Designing a helical minibinder against a BrnT family toxin

The site on this bacterial BrnT family toxin poses a problem of mixed chemistry. Aromatic and aliphatic side chains, which suit a nonpolar partner, lie among acidic groups and exposed backbone, which need water or hydrogen bonds. A binder, here three helices totalling 77 residues, has to accommodate both.

Target sequence: MSVPTTPEFEWDATKARENLKKHGVAFEEALTVFADPLARIFDDPDHSENEQRELIVGHSAQQRLLVVSFTERQPRTRIISAREATTLERRDYEENGPKTTA

Starting binder: MDRRIRLMKKAFRYLIEEAGIGDPDELLEEFERIIEEEILKLRRLAALKKNRREIERLERKVSREMKRLLQEVLRRR

Predicted complex (target, then binder):
């Protein structure tokens, strides 16, 4: 299999640095949530424009439950922000999903 | 193709590329097996709401296997 030369994930480097400072989550870690087979995708109703923003919620490779905001801009997936789930969000995730998600 | 599966494949390929793994075929083959044999089965079972204990067992198995693959990719960086 040839190695792709065009990245399938993208983000604004300034936003990534700001997100790490503010939330303690690197976008490289946020990307690993997409590899979680138990992750769930939701619409993001709080965007200010008619941009198709979505949330993916799942565990990172570092085993943190993250909420990652992203959009699909063919053929790339753009990571917009990432943070740890709040206590309420974690409880909702555990109660409304598979019992084995941790 | 299921959108979650497409995104999951995309993320795994990206992580392999970033790690610079010289011989990724074994990892890719195991990833594809988990997708084709286990994740698709899990999704069918979940959609039918049958056998909750089997669903939970398979979820734990898939999560452990995927974690192992991901950690192996990150270890080889």
């Amino acid at each position: 299999m040839s190695v792709p030369t065009t990245p399938e994930f993208e983000w604004d480097a300034t936003k990534a640095r700001e997100n790490l400072k503010k939330h303690g989550v690197a976008f490289e870690e946020a990307l690993t949530v997409f590899a979680d087979p138990l992750a769930r995708i939701f619409d993001d109703p709080d965007h200010s424009e008619n941009e198709q923003r979505e949330l993916i919620v799942g565990h990172s490779a570092q085993q943190r439950l993250l909420v990652v905001s992203f959009t699909e801009r063919q053929p790339r997936t753009r990571i917009i922000s990432a943070r740890e789930a709040t206590t309420l969000e974690r409880r909702d995730y555990e109660e409304n999903g598979p019992k084995t998600t941790a | 193709m299921d959108r979650r599966i497409r995104l999951m494949k995309k993320a795994f390929r990206y992580l392999i590329e970033e790690a610079g793994i010289g011989d990724p075929d074994e990892l890719l083959e195991e990833f594809e097996r988990i997708i084709e044999e286990e994740i698709l089965k899990l999704r069918r079972l979940a959609a039918l709401k049958k056998n909750r204990r089997e669903i939970e067992r398979l979820e734990r198995k898939v999560s452990r296997e995927m974690k192992r693959l991901l950690q192996e990719v990150l270890r080889r960086r």

All structures and binding changes here come from computer prediction, not from laboratory measurement. Each variant mutates the best design so far and is compared with it.

Do A to S at position 11, E to D at position 59 and M to L at position 66 weaken binding? Result: Yes, predicted binding falls sharply. Binder A11, in helix 1, sits against target F9, F34 and A35, while E59 and M66, in helix 3, meet target L38 and P37. Serine may be too polar for its spot, but the variant has no reliable pose to check.

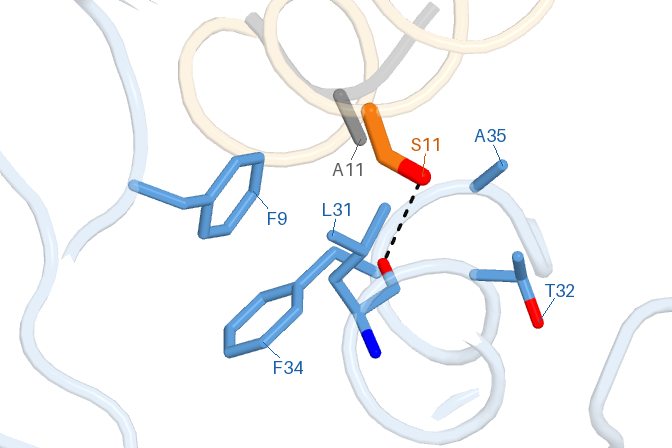
A to S at position 11 near target F9, F34 and A35, with the old side chain gray, the new one orange and target residues blue. Only one of the repeated predictions is pictured each time, with dashes for its possible hydrogen bonds; the text goes by what most predictions agree on, which may be fewer bonds.

Consider L to F at position 7. Does it raise, lower or preserve binding? Result: It greatly lowers predicted binding. The helix 1 leucine rests on target F34. A rigid ring may be hard to accommodate in this design, though no dependable pose emerges to show why.

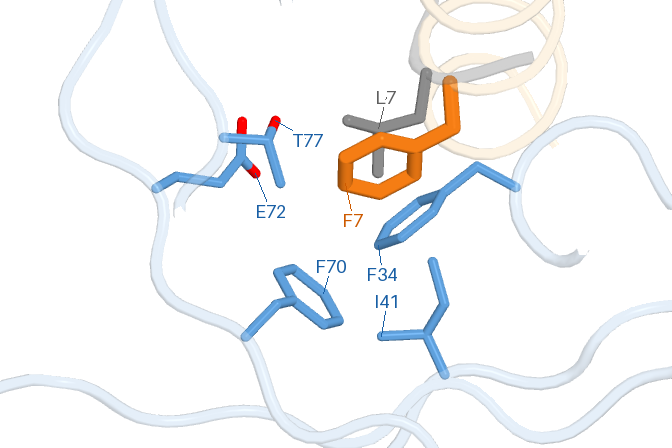
L to F at position 7, near target F34, I41 and F70.

What's the verdict on Y to H at position 14? Result: Favourable, with better predicted binding. Like tyrosine, this helix 1 histidine lies against target F9 and L31. It also reaches target P7 and E8 and hydrogen bonds to the backbone of E8 and F9, so a compact polar ring seems to suit this edge. Binder R13 gains a salt bridge with target E8. The mutation is kept.

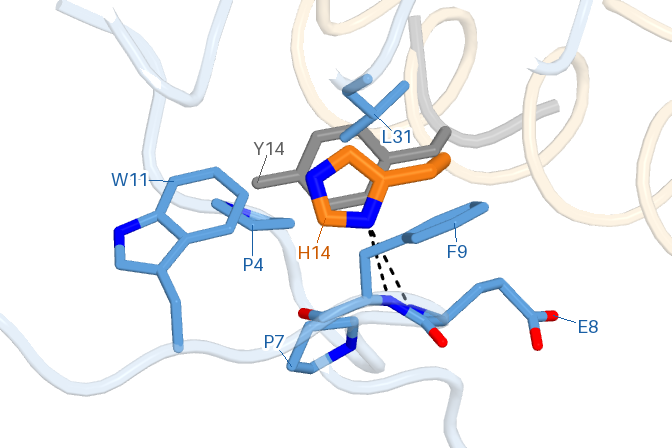
Y to H at position 14, near target P7, E8, F9 and L31.

Do R to V at position 4, A to L at position 11 and I to R at position 39 weaken binding? Result: Yes, severely in the model, which cannot place the binder with confidence. Binder R4, in helix 1, had hydrogen bonded to target A39's backbone, and I39, in helix 2, had covered target P37. Leucine may crowd alanine's niche, but the effects cannot be separated.

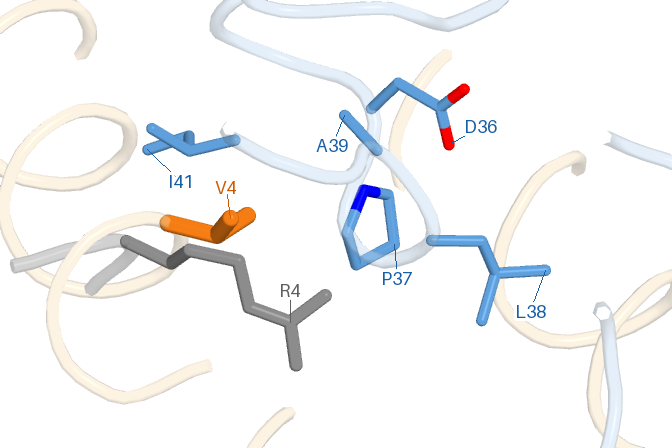
R to V at position 4, near target P37, A39 and I41.

Consider R to D at position 13, L to R at position 15 and E to R at position 59. Which way does binding move? Result: Far down, by prediction, with no trustworthy pose. In helix 1, aspartate could repel target E8, arginine's former partner, while position 15 brings charge to a nonpolar contact with target L31.

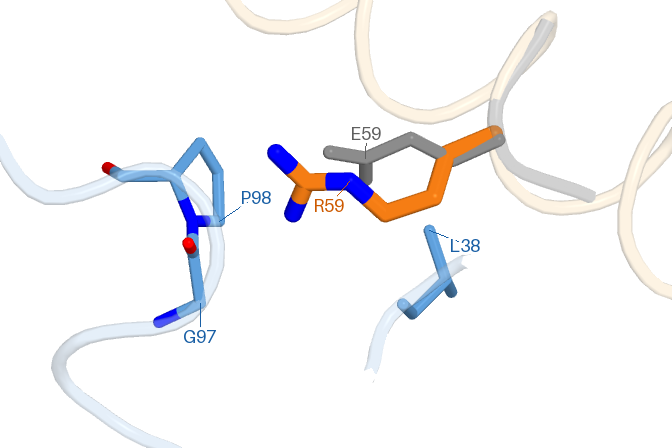
E to R at position 59 near target L38 and P98, with the variant overlaid on the earlier design's pose.

What's the verdict on R to E at position 4, R to N at position 52 and E to F at position 59? Result: Unfavourable, with much weaker predicted binding. Binder E4 still touches target I41 but cannot donate arginine's hydrogen bond to target A39. F59 stays on target L38, and position 52, in helix 3, makes no lasting contact either way. Binder H14 loses both backbone hydrogen bonds, suggesting a wider disturbance.

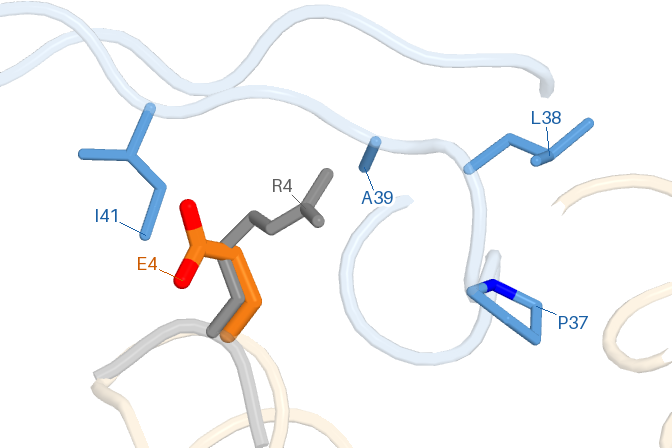
R to E at position 4, near target A39 and I41.

Do A to W at position 11, L to F at position 15 and Q to M at position 71 weaken binding? Result: Yes, a steep drop is predicted, and the pose is uncertain. Tryptophan probably overfills alanine's space against target F9 and F34, although the changes facing target L31 and, from helix 3, target A61 may contribute.

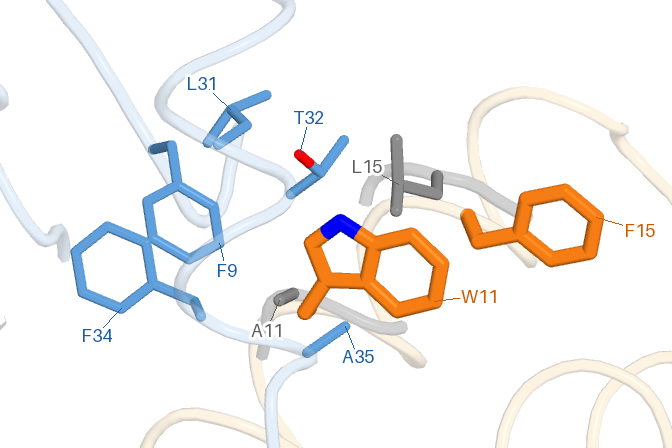
A to W at position 11 and L to F at position 15, near target F9, L31 and F34.

Consider L to Y at position 7, L to W at position 15 and E to L at position 17. How does binding respond? Result: Predicted binding is much lower. Binder Y7 adds hydrogen bonds to target E54 and E72, W15 spreads onto target T32 and A35, and position 17 still only grazes the target. However, binder A11 leaves target F9 and F34, and R3 loses its salt bridge to target E72. The larger rings may unseat helix 1.

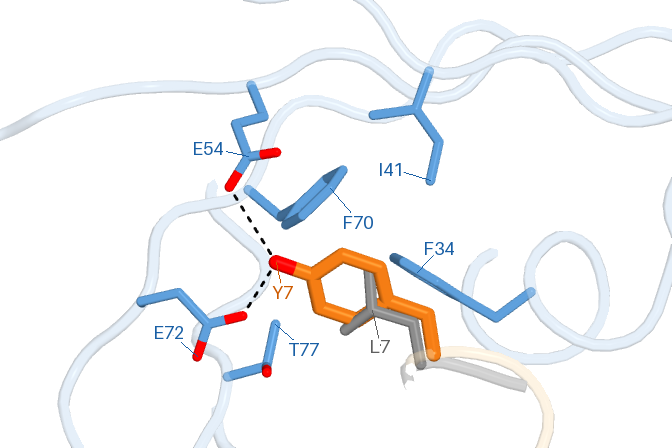
L to Y at position 7, near target F34, E54 and E72.

What's the verdict on R to T at position 13, L to A at position 58 and K to R at position 67? Result: Favourable, as modelled binding improves. Binder position 13 trades its salt bridge with target E8 for packing against target P4. In helix 3, position 58 remains without a steady partner and 67 still brushes target Q63. These contacts do not clearly explain the gain. All three mutations carry forward.

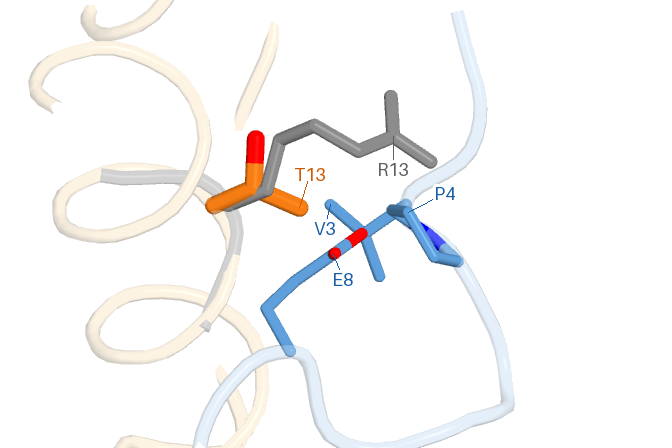
R to T at position 13, near target V3, P4 and E8.

Does D to E at position 25 weaken binding? Result: No, predicted binding looks unaffected. The longer acid in helix 2 gives up a hydrogen bond to target M1's backbone, which therefore seems dispensable. Aspartate stays.

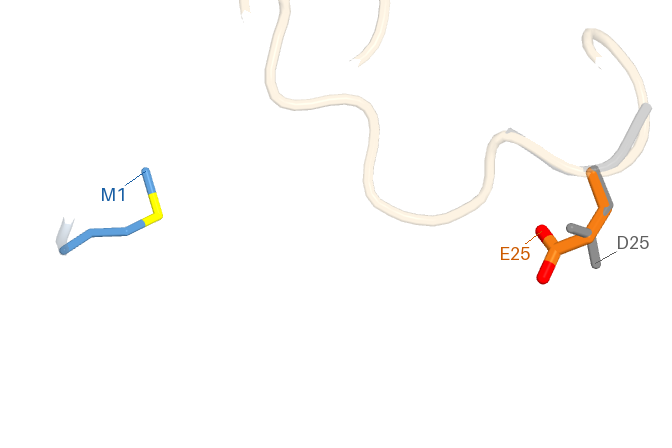
D to E at position 25, near target M1.

Consider D to P at position 25, L to V at position 28 and E to D at position 59. Is binding raised, lowered or preserved? Result: Lowered substantially, in the prediction. Binder P25 drops the bond to target M1, and position 28 has no steady contact before or after. The shorter D59 keeps target L38 but loses P98. Hydrogen bonds from binder H14 to target F9 and binder Q71 to target A61 also disappear.

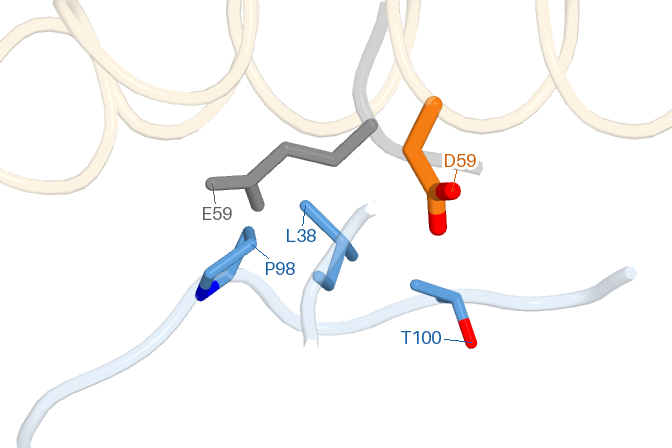
E to D at position 59, near target L38 and P98.

What's the verdict on H to L at position 14, P to Y at position 24 and L to E at position 42? Result: Unfavourable, with far weaker computed binding and no convincing pose. Leucine cannot reproduce histidine's hydrogen bonds to target E8 and F9, a plausible cost. The other two positions, in helix 2, had only skimmed target V3 and L38.

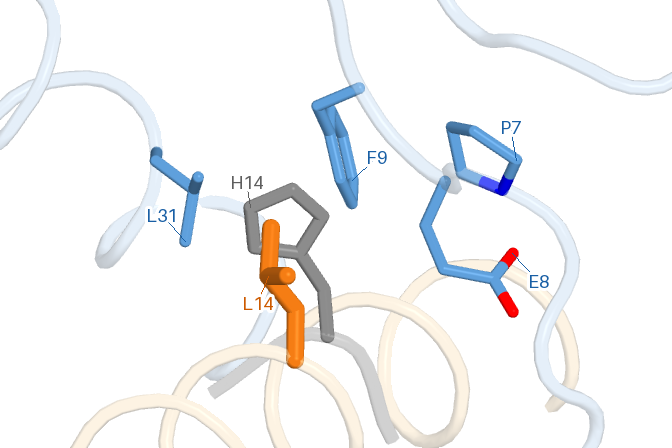
H to L at position 14, near target E8, F9 and L31.

Does E to D at position 59 alone weaken binding? Result: Yes, the predicted loss is large. Aspartate retains the charge but, one carbon shorter, loses target P98 and hardly reaches L38. Binder Q71 also loses its bond to target A61. Glutamate's reach appears to matter, and this mutation may account for much of the loss in earlier variants containing it.

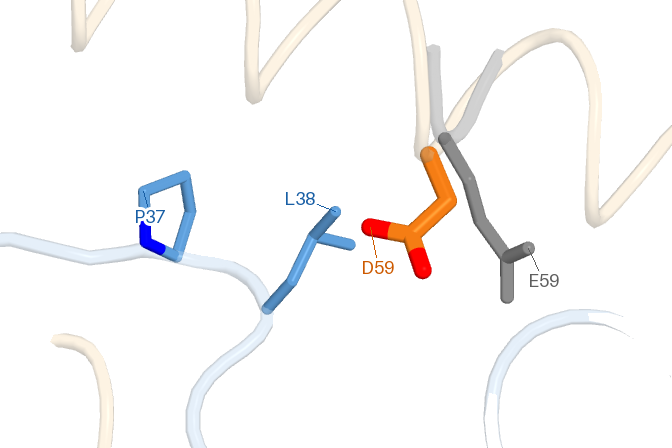
E to D at position 59 near target P37 and L38, with the old binder overlaid on the new pose.

Consider I to K at position 16, L to M at position 42 and E to I at position 59. What happens to binding? Result: It is predicted to fall heavily, leaving no credible pose. Binder I16 and L42 had little or no target contact. Branched isoleucine may fit target L38 and P98 poorly, though altered packing within the binder is also possible.

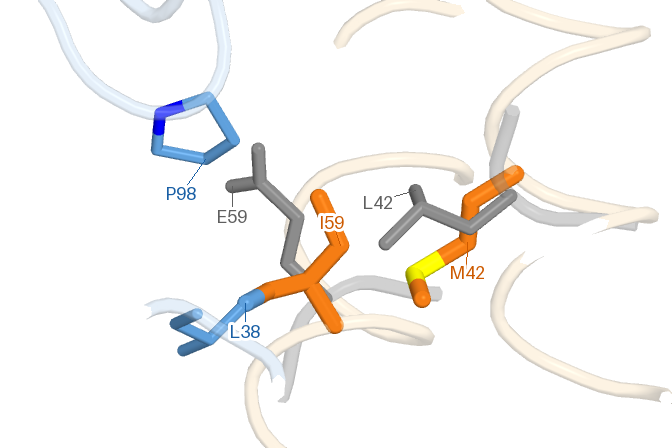
E to I at position 59 and L to M at position 42, near target L38 and P98.

What's the verdict on R to L at position 4, E to R at position 17 and Q to L at position 71? Result: Favourable, with stronger predicted binding. Binder L4 replaces backbone hydrogen bonds with nonpolar packing on target P37 and A39. R17 extends along target V3, T5, T6 and P7 and bonds to T5's backbone, while L71 gives up the bond to target A61. Binder T13 and F31 gain contact with target M1, so a better grip on the target's N-terminal tail may help. The three are kept together.

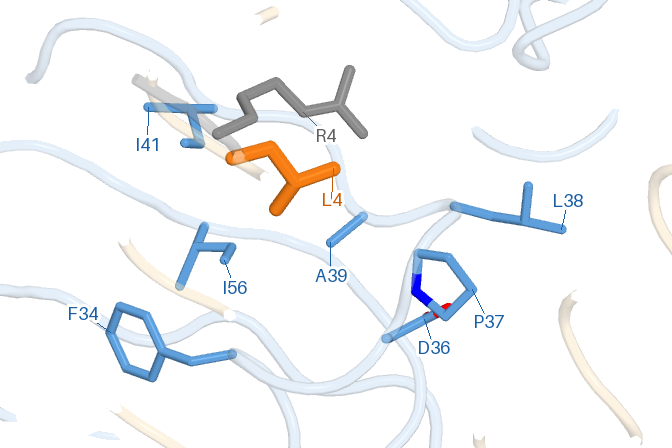
R to L at position 4, near target P37, L38 and A39.

Do L to I at position 7, T to L at position 13 and A to S at position 46 weaken binding? Result: No, modelled binding is about the same. Binder I7 retains target F34 and F70, and L13 retains target M1 and P4 without threonine's hydrogen bond to E8. Position 46, in helix 2, finds no stable partner. None is adopted.

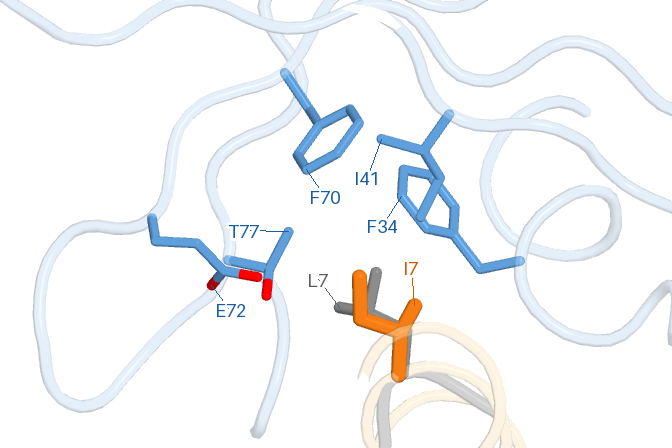
L to I at position 7, near target F34 and F70.

Consider L to F at position 7, L to I at position 15 and S to A at position 63. Where does binding go? Result: Sharply down in the model. Binder F7 adds target I41 and E72, I15 adds target T32, and A63, in helix 3, adds target P37 to L38. Yet binder R6 loses its salt bridge to target E72, and T13 leaves target M1 and P4, perhaps outweighing the new packing.

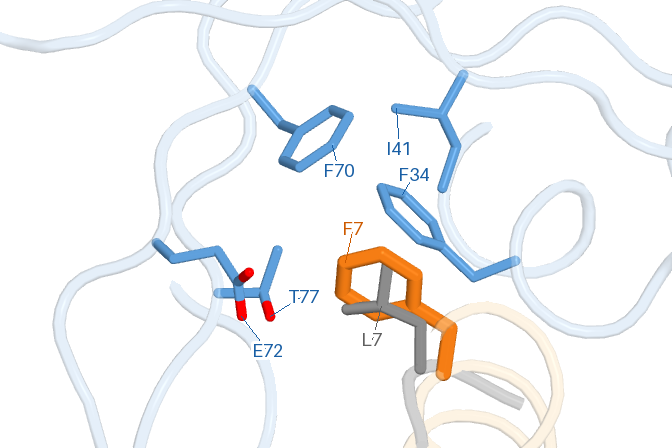
L to F at position 7, near target F34, I41 and E72.

What's the verdict on L to F at position 7, S to A at position 63 and E to A at position 65? Result: Unfavourable, with weaker predicted binding. Binder F7 also reaches target T77, A63 stays on target L38, and position 65 has no regular contact. The same binder R6 and T13 contacts vanish, again a possible cause.

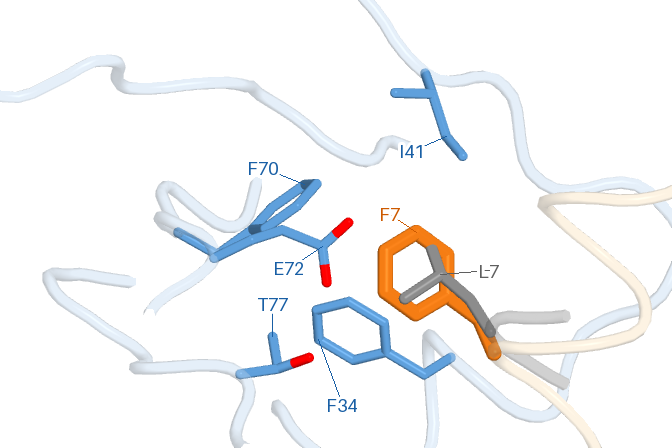
L to F at position 7, near target F70, E72 and T77.

Does L to F at position 7 alone weaken binding in this design? Result: No, predicted binding is essentially unchanged, and leucine stays. The ring adds target I41, E72 and T77 to F34 and F70, while binder F12 loses target A35. The R6 and T13 contacts survive, so the two preceding losses probably involve the accompanying mutations, with alanine 63 common to both. Since phenylalanine alone fared badly in the starting design, its effect seems to depend on its surroundings.

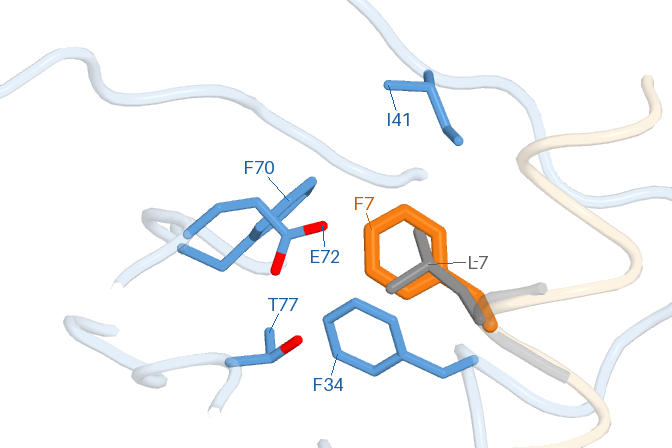
L to F at position 7, near target F34, I41, F70 and T77.

The best design overall carries L4, T13, H14, R17, A58, R67 and L71. It has a confidently modelled interface and far better predicted binding than the start.

Final binder: MDRLIRLMKKAFTHLIREAGIGDPDELLEEFERIIEEEILKLRRLAALKKNRREIERAERKVSREMRRLLLEVLRRR

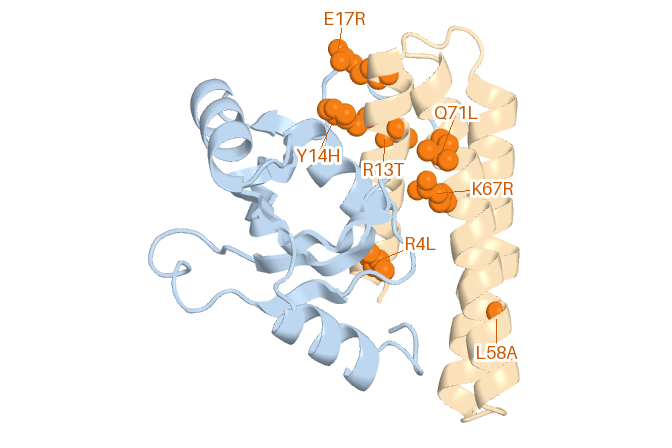
The whole final complex, with the target pale blue, the binder pale orange and side chains that differ from the start as orange spheres.

For this target, the predictions favour a binder whose first helix carries most of the interface. It has aliphatic residues at 4, 7 and 15 against target P37, F34 and L31, and a small alanine at 11 against target F9 and F34. Basic residues at 3, 6 and 10 meet target E72. Histidine at 14, the one gain isolated by a single mutation, bonds to target backbone, while T13 and R17 hold the target's tail. In helix 3, the predictions favour full-length glutamate at 59 beside target L38, and more tentatively serine at 63. They argue against shortening residue 59 and, on evidence from combined mutations only, against replacing A11, H14 or L15. A larger ring at 7 adds contacts without any predicted gain.